# Side-chain replacements in a nanobody against a Vagococcus fluvialis protein

The target, from a saccharopine dehydrogenase NADP-binding domain-containing protein of Vagococcus fluvialis, had the sequence: MKNKLLIIGGHGAVGSIILKDLIRKGIPESKIVIAGRNKEKMAAFIKKEKLAIDYLTLDIHQPVDKEVLKDIRMILMCIDQVGTEFVSELINLKIDYVDIYS

The starting binder, a nanobody (VHH), had the sequence: EVQLVESGGGVVQPGGSLRLSCVASRISVSTTAMAWYRQTPGNQRDWLATIFRGGDTVYADSVKGRFTVSRDNAKNTVYLQMNSLRPEDTALYYCRDLNTDYWGQGTLVTVSS

A model of the two together, with the target as the first chain:
Amino acid sequence: MKNKLLIIGGHGAVGSIILKDLIRKGIPESKIVIAGRNKEKMAAFIKKEKLAIDYLTLDIHQPVDKEVLKDIRMILMCIDQVGTEFVSELINLKIDYVDIYS
Amino acid sequence: EVQLVESGGGVVQPGGSLRLSCVASRISVSTTAMAWYRQTPGNQRDWLATIFRGGDTVYADSVKGRFTVSRDNAKNTVYLQMNSLRPEDTALYYCRDLNTDYWGQGTLVTVSS
Repeated sequence: MKNKLLIIGGHGAVGSIILKDLIRKGIPESKIVIAGRNKEKMAAFIKKEKLAIDYLTLDIHQPVDKEVLKDIRMILMCIDQVGTEFVSELINLKIDYVDIYS
Repeated sequence: EVQLVESGGGVVQPGGSLRLSCVASRISVSTTAMAWYRQTPGNQRDWLATIFRGGDTVYADSVKGRFTVSRDNAKNTVYLQMNSLRPEDTALYYCRDLNTDYWGQGTLVTVSS
């Protein structure tokens, strides 16, 4: 079932603010996953912030693995640079997409 | 339905060790983050440790160095190895699947002389 919000860059400066605001406003932690390239930084961030969430290792400059995104309903892009290929693949997977930098 | 069954609790003397098990069904422990919590009477559940799907682990400061979380994918089981136990470790211990928000029923640990 597609029911999760994926925050790409959710451990970064902008993404962490948005993530914490969503939780404060009542979005359950079990509905949120963060993504990025550095699993150690994401794990350290999750511990520091005392969050009950998981992470995905994802490089937006690589082809999308649809199994990795199978439970994702919406992606919030919180990193500055996005090529058009990644967004095009999300359209094909029917995943909702929001980019705070566009 | 996801089911999580904790076991391995019991009565142990201060300074002793116990290993708790959390056996999962209808999920694979290798595809989700699993966490351990404990609860004392009248208090909220306290987070202790997480093992992420990628294998990285993080610990609460109160248990770091004494407790170790691990998993055995072949047995679909997550473990909590507890060493140097203290009376304040007395609690009901739960495992939790973070991606589905399912909890086990808990296993009781009593540290008493």

The target site comprised a helix bearing Lys39, Ala43, Ile46 and Lys47, a loop and strand running from Ala52 to Leu56, and Lys4 on another strand. The binder met it through its three complementarity-determining regions (CDRs) and framework residues Trp47 and Asp61. Numbering is sequential along each chain and follows no antibody scheme.

All structures and binding effects described here were computed, not measured in a laboratory. Each mutant was built from and compared with the reference, the best design up to that point.

(1) Following the introduction of isoleucine in place of Asp56 in CDR2, predicted binding was greatly reduced. The aspartate had formed a salt bridge with target Lys39, although it also lay near the like-charged target Glu40. The mutant could not be placed reliably on the target, suggesting that the salt bridge outweighed any repulsion.

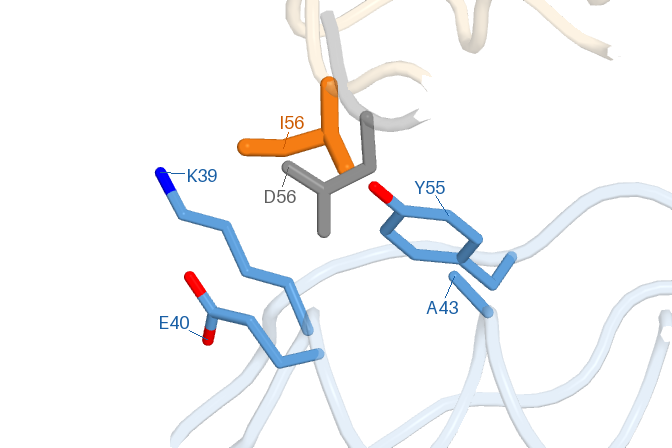
Isoleucine in place of binder Asp56, with the old side chain gray, the new one orange and target Lys39, Glu40, Ala43 and Tyr55 blue. Here and below, any dashes link polar atoms that lie close in one sampled model; some don't hold up in repeat predictions, and the text doesn't count them.

(2) With threonine in place of Phe52 and leucine in place of Val58, both in CDR2, predicted affinity improved. Phe52 had rested against target Ala43, Ile46 and Tyr55, whereas the smaller threonine reached only Tyr55. Leu58 kept the valine's contact with target Ala43 but exchanged Lys47 for Tyr55. Binder Arg53 gained a salt bridge to target Asp71 and a backbone hydrogen bond to target Asp54, while binder Ala33 lost its own bond to Asp54. Neither replacement could be credited alone, and the mutant became the reference.

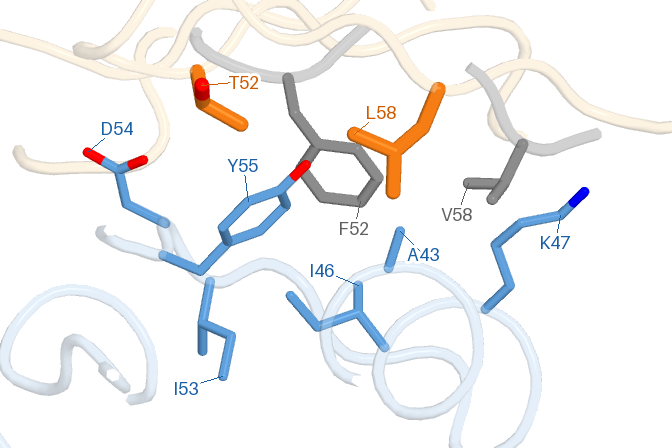
Threonine and leucine in place of binder Phe52 and Val58, with target Ala43, Ile46, Lys47 and Tyr55.

(3) Introducing tyrosine in place of Arg96 in CDR3 lowered the binder's predicted affinity. The arginine had only grazed target Ala52, and the tyrosine made no lasting contact, while binder Leu58 gained one with target Ile46. These small changes did not explain the decline.

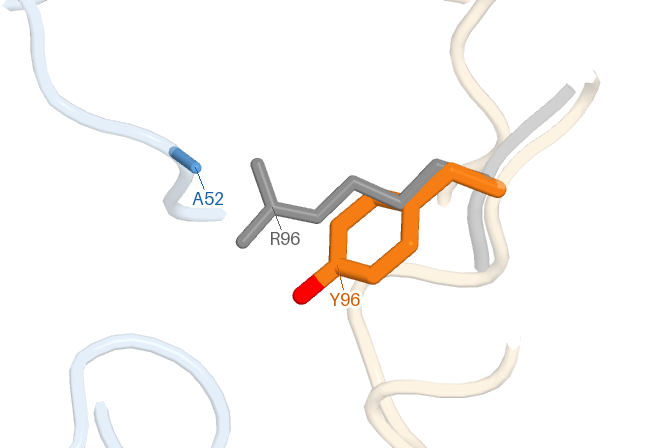
Tyrosine in place of binder Arg96, with target Ala52.

(4) With tyrosine in place of Ala33 in CDR1 and alanine in place of Asn99 in CDR3, the modelled complex showed severely impaired binding. Ala33 had sat against target Asp54, and Asn99 had made a backbone hydrogen bond to target Lys4. No dependable binding mode emerged. A large ring may have crowded Asp54, but the two effects were not separated.

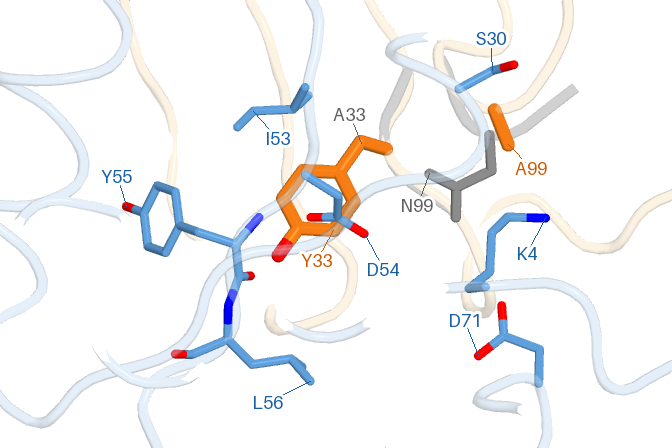
Tyrosine and alanine in place of binder Ala33 and Asn99, overlaid on the reference pose with target Lys4 and Asp54.

(5) Following the introduction of serine in place of Asn99 in CDR3, predicted binding was enhanced. The asparagine had lain against target Lys4 and bonded to it through the backbone, whereas serine only brushed target Lys4 and Ser30. Binder Ala33, however, recovered its backbone hydrogen bond to target Asp54, so the smaller side chain may have let the binder settle better. This mutant became the reference.

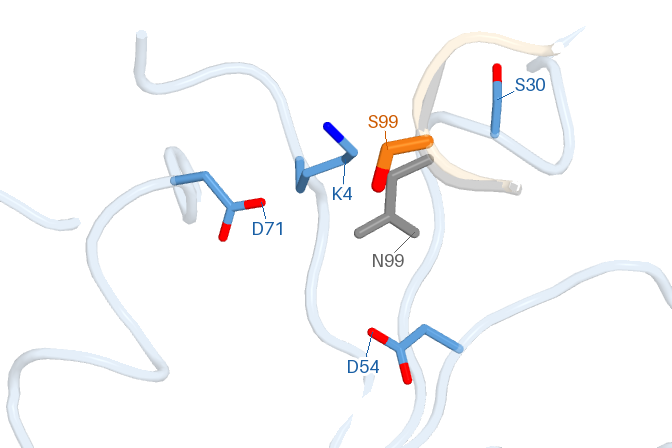
Serine in place of binder Asn99, with target Lys4, Ser30 and Asp54.

(6) With glutamate in place of Asp56 and valine in place of Thr57 in CDR2, and arginine in place of Ser99 in CDR3, predicted affinity was heavily compromised. Asp56 had engaged target Lys39, Tyr55 and Thr57, while the other two residues had made only marginal contacts. The mutant's position was uncertain. Glutamate's extra length may have disturbed the salt bridge, or arginine may have repelled target Lys4.

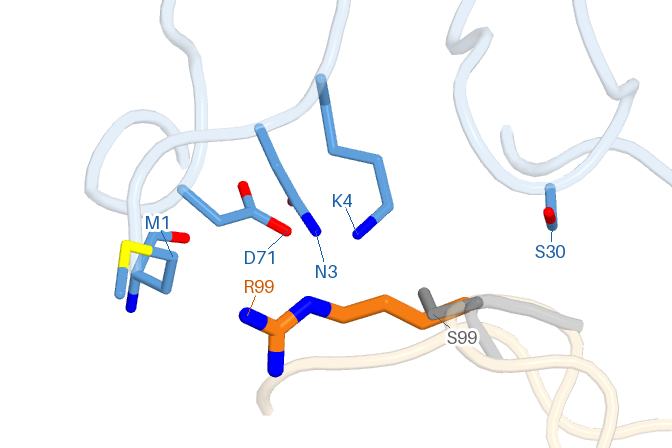
Arginine in place of binder Ser99, overlaid on the reference pose with target Lys4, Ser30 and Asp71.

(7) Introducing asparagine in place of Gly54 in CDR2 and tyrosine in place of Thr100 in CDR3 sharply lowered predicted affinity. The glycine had made no persistent contact, and the threonine had only skimmed target Ser30. Both replacements added bulk, but the old contacts did not explain why no credible complex formed.

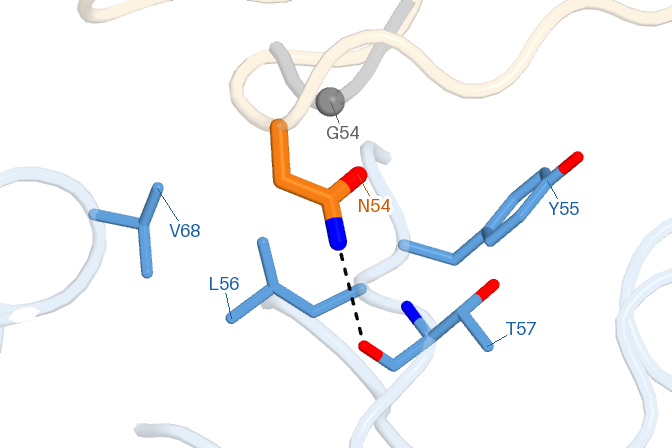
Asparagine in place of binder Gly54, with target Tyr55, Leu56 and Thr57.

(8) With histidine in place of Ala33 in CDR1 and tryptophan in place of Tyr59 in CDR2, the complex showed greatly impaired predicted binding. The old residues had made backbone hydrogen bonds to target Asp54 and Lys47, respectively, and the mutant found no secure placement. As in mutant 4, a ring at binder position 33 may have been too large, though the tryptophan could also have contributed.

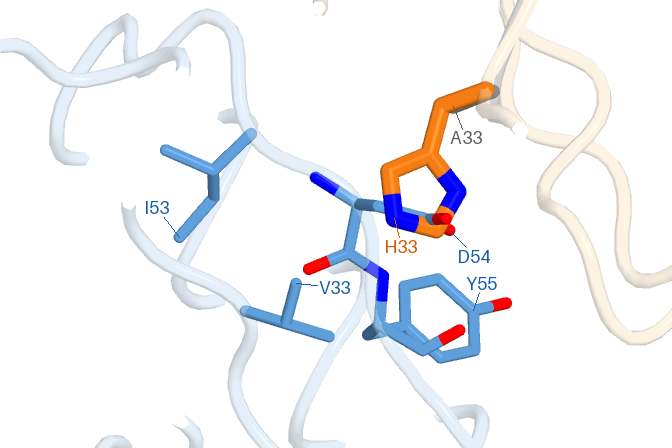
Histidine in place of binder Ala33, overlaid on the reference pose with target Val33, Asp54 and Tyr55.

(9) Following the introduction of asparagine alone in place of Gly54, predicted binding was greatly reduced. No reliable complex was obtained, so this CDR2 replacement sufficed to reproduce the loss in mutant 7. The glycine had no steady contact to lose, which suggested an effect on loop shape in this particular reference.

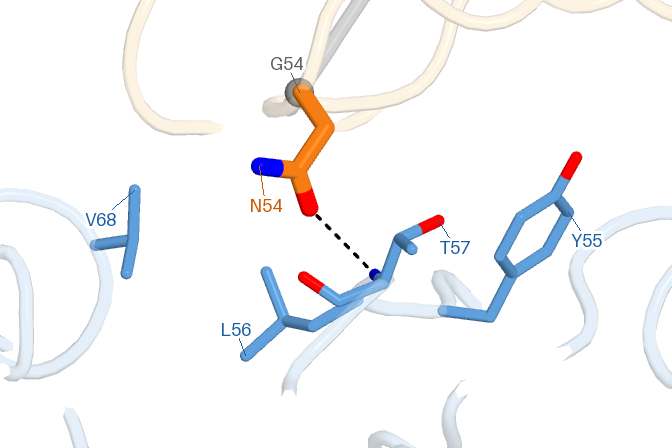
The single replacement of binder Gly54 by asparagine, with target Tyr55, Leu56, Thr57 and Val68.

(10) With valine in place of Arg53 in CDR2 and aspartate in place of Arg96 in CDR3, predicted affinity was severely compromised. Arg53 had formed salt bridges with target Asp54 and Asp71, lain against Leu56 and bonded to the Val68 backbone; Arg96 had scarcely reached target Ala52. The mutant could not be positioned with confidence. Losing the salt bridges was a likely cause, although Arg96 had also been sensitive to replacement.

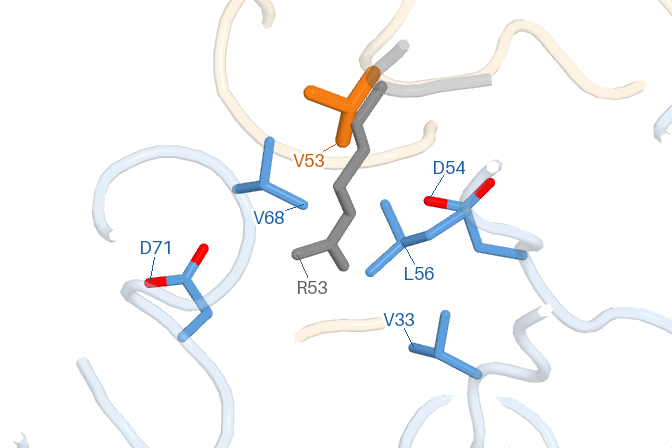
Valine in place of binder Arg53, with target Asp54, Leu56, Val68 and Asp71.

(11) Introducing phenylalanine in place of Thr52 and asparagine in place of Leu58, both in CDR2, kept predicted affinity about the same. The ring extended the threonine's contact with target Tyr55 to Ala43, Ile46 and Asp54. Asn58 gave up the leucine's contact with target Tyr55 but hydrogen-bonded to the Ala43 backbone. Binder Asp56 gained packing against target Lys39, while binder Arg53 lost its salt bridge to target Asp71 and its hydrogen bonds to Asp54 and Val68. Gains and losses apparently cancelled, and the reference was retained.

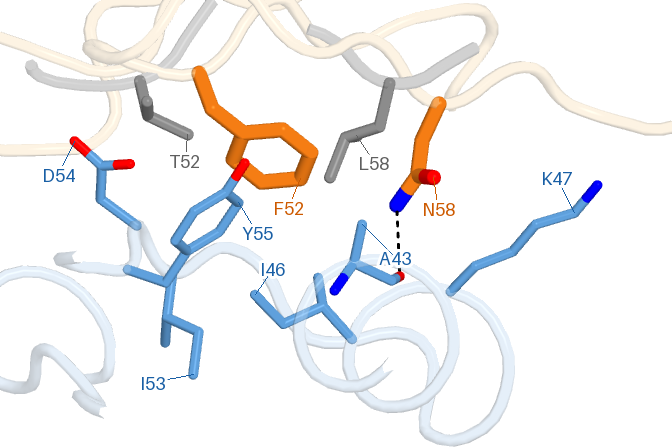
Phenylalanine and asparagine in place of binder Thr52 and Leu58, with target Ala43, Ile46, Asp54 and Tyr55.

(12) With serine in place of Leu58 in CDR2, the modelled complex showed severely impaired binding. Leucine had covered target Ala43 and Tyr55, and the mutant had no well-defined binding mode. Since asparagine had been tolerated alongside Phe52, polarity alone was an unlikely cause. Serine and the binder's small Thr52 may together have left this patch underfilled.

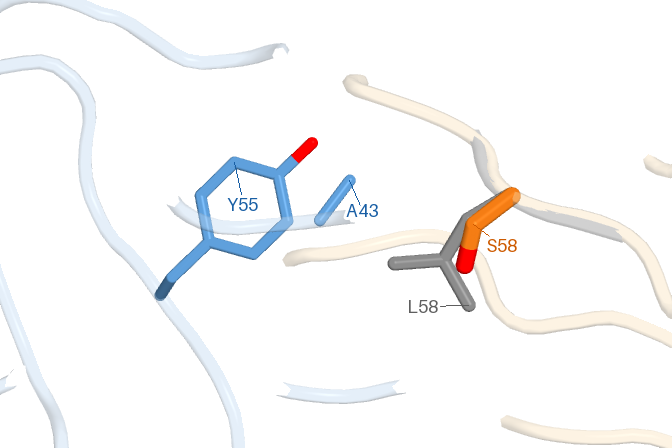
Serine in place of binder Leu58, overlaid on the reference pose with target Ala43 and Tyr55.

(13) Following the introduction of glutamate in place of Leu58 in CDR2 and aspartate in place of Ser99 in CDR3, predicted binding was greatly reduced. No trustworthy complex resulted. A charge probably suited target Ala43 and Tyr55 less well than leucine had, but the aspartate, replacing a light contact with target Lys4 and Ser30, may have shared responsibility.

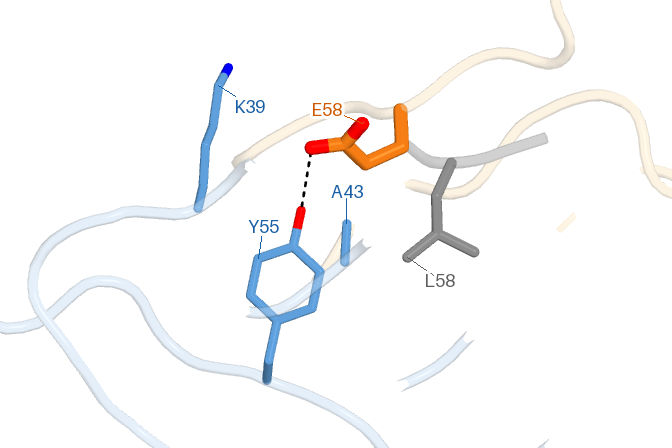
Glutamate in place of binder Leu58, with target Lys39, Ala43 and Tyr55.

(14) With methionine in place of Thr52 and asparagine in place of Arg53, both in CDR2, predicted affinity was heavily compromised. Thr52 had contacted target Tyr55, and Arg53 had bridged target Asp54 and Asp71. The mutant's placement was unresolved. A short, neutral asparagine could not supply those salt bridges, a plausible cause, although methionine's effect was not isolated.

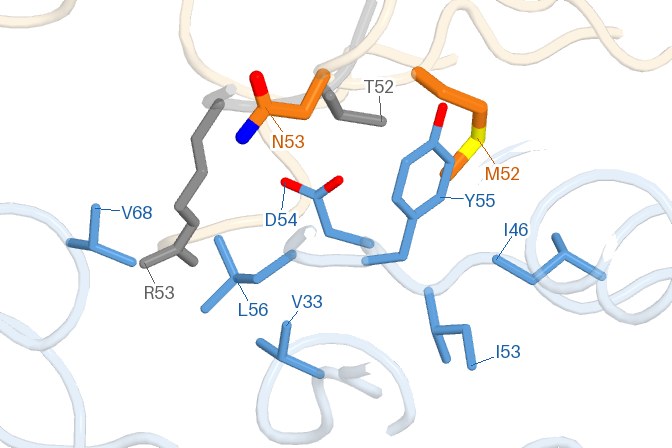
Methionine and asparagine in place of binder Thr52 and Arg53, with target Ile46, Asp54, Tyr55 and Leu56.

(15) Introducing histidine in place of Asp56 in CDR2 and valine in place of Thr100 in CDR3 sharply lowered predicted affinity. No convincing complex was found. Histidine removed the negative charge facing target Lys39, as isoleucine had in mutant 1, which probably mattered more than altering the threonine's faint contact with target Ser30.

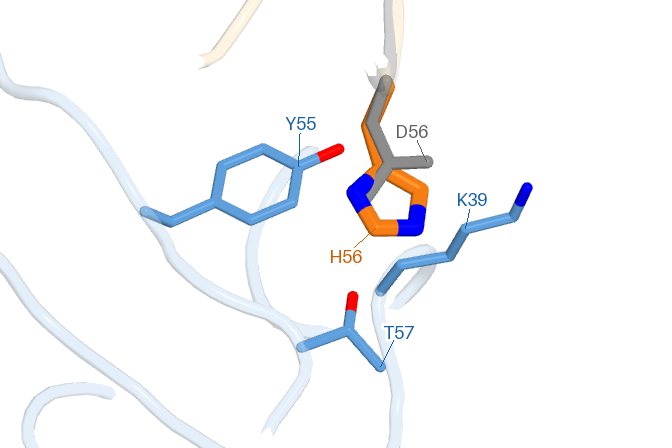
Histidine in place of binder Asp56, overlaid on the reference pose with target Lys39, Tyr55 and Thr57.

(16) With histidine in place of Tyr59 in CDR2, and tyrosine in place of Leu98 and glycine in place of Ser99 in CDR3, the complex showed essentially unchanged predicted binding. His59 kept the backbone hydrogen bond to target Lys47, which needed no particular side chain. Tyr98 lay against target Ala52 and Ile53 as leucine had, and Gly99 remained in light contact with target Lys4 and Ser30. The reference was retained.

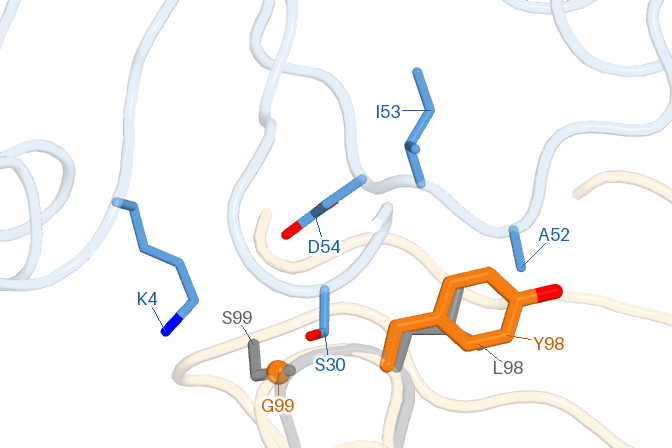
Tyrosine and glycine in place of binder Leu98 and Ser99, with target Lys4, Ser30, Ala52 and Ile53.

(17) Following the introduction of threonine in place of Ser28 in CDR1, with phenylalanine in place of Thr52 and asparagine in place of Gly54 in CDR2, predicted binding was enhanced. Binder position 28 made no lasting contact before or after. Phe52 reached target Ile46 and Asp54 as well as Tyr55, and Asn54 added a hydrogen bond to Tyr55. Binder Asp56 traded its packing against that tyrosine for another hydrogen bond, while binder Ala33 and Arg53 lost their bonds to target Asp54 and Val68, respectively. Asn54 had been damaging alone, so its effect depended on its companions, plausibly the nearby Phe52. This mutant became the reference.

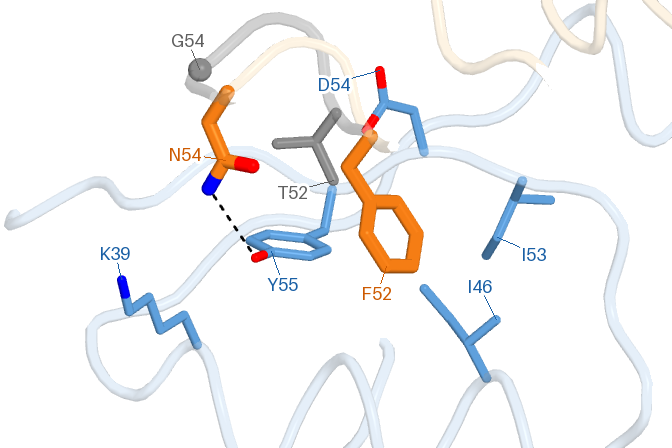
Phenylalanine and asparagine in place of binder Thr52 and Gly54, with target Ile46, Asp54 and Tyr55.

(18) With methionine in place of Arg53 in CDR2, predicted affinity was compromised. The salt bridges to target Asp54 and Asp71 and the contact with Leu56 gave way to a backbone hydrogen bond to Asp54. Binder Ser99 also lost a backbone hydrogen bond to target Lys4. Methionine is long but uncharged, so this acidic patch appeared to need the positive charge.

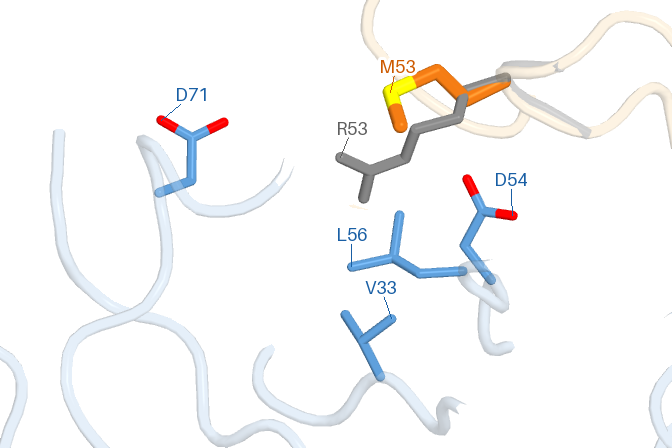
Methionine in place of binder Arg53, with target Asp54, Leu56 and Asp71.

The best design overall was mutant 17, predicted to bind far better than the start and with a confidently modelled interface. It carried the new residues Thr28, Asn54, Leu58 and Ser99, with Phe52 restored.

Its sequence was: EVQLVESGGGVVQPGGSLRLSCVASRITVSTTAMAWYRQTPGNQRDWLATIFRNGDTLYADSVKGRFTVSRDNAKNTVYLQMNSLRPEDTALYYCRDLSTDYWGQGTLVTVSS

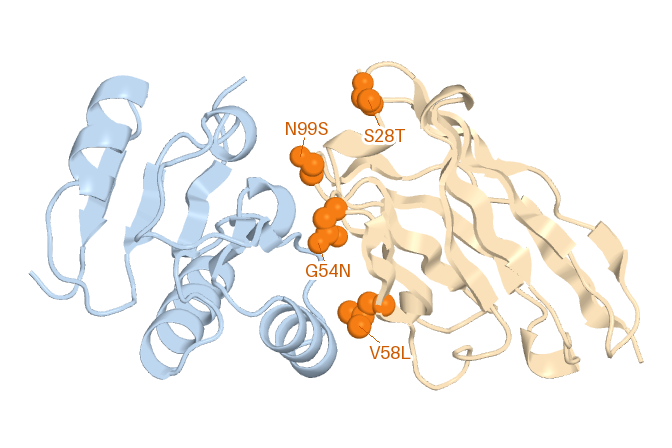
The final complex, with the target pale blue, the binder pale orange and side chains differing from the start as orange spheres.

The predictions favored a binder centered on CDR2, with Arg53 pairing with target Asp54 and Asp71, and Asp56 with target Lys39. They favored Phe52 against target Ile46 and Tyr55, Leu58 against target Ala43 and Lys47, and Asn54 bonded to target Tyr55, though Asn54 succeeded only alongside Phe52 and Thr28. Binder Trp47, Tyr59 and Asp61 also held target Lys47, but the two framework residues were never varied.

At the edges, the predictions favored small residues, Ala33 beside target Asp54 and Ser99 hydrogen-bonded to target Lys4, while leucine or tyrosine at binder position 98 could cover target Ala52. They argued against removing the charges at binder positions 53 and 56, shrinking position 58 to serine, or replacing Arg96. Rings at position 33 and charges at positions 58 and 99 were also disfavored, although these were tested only in combination.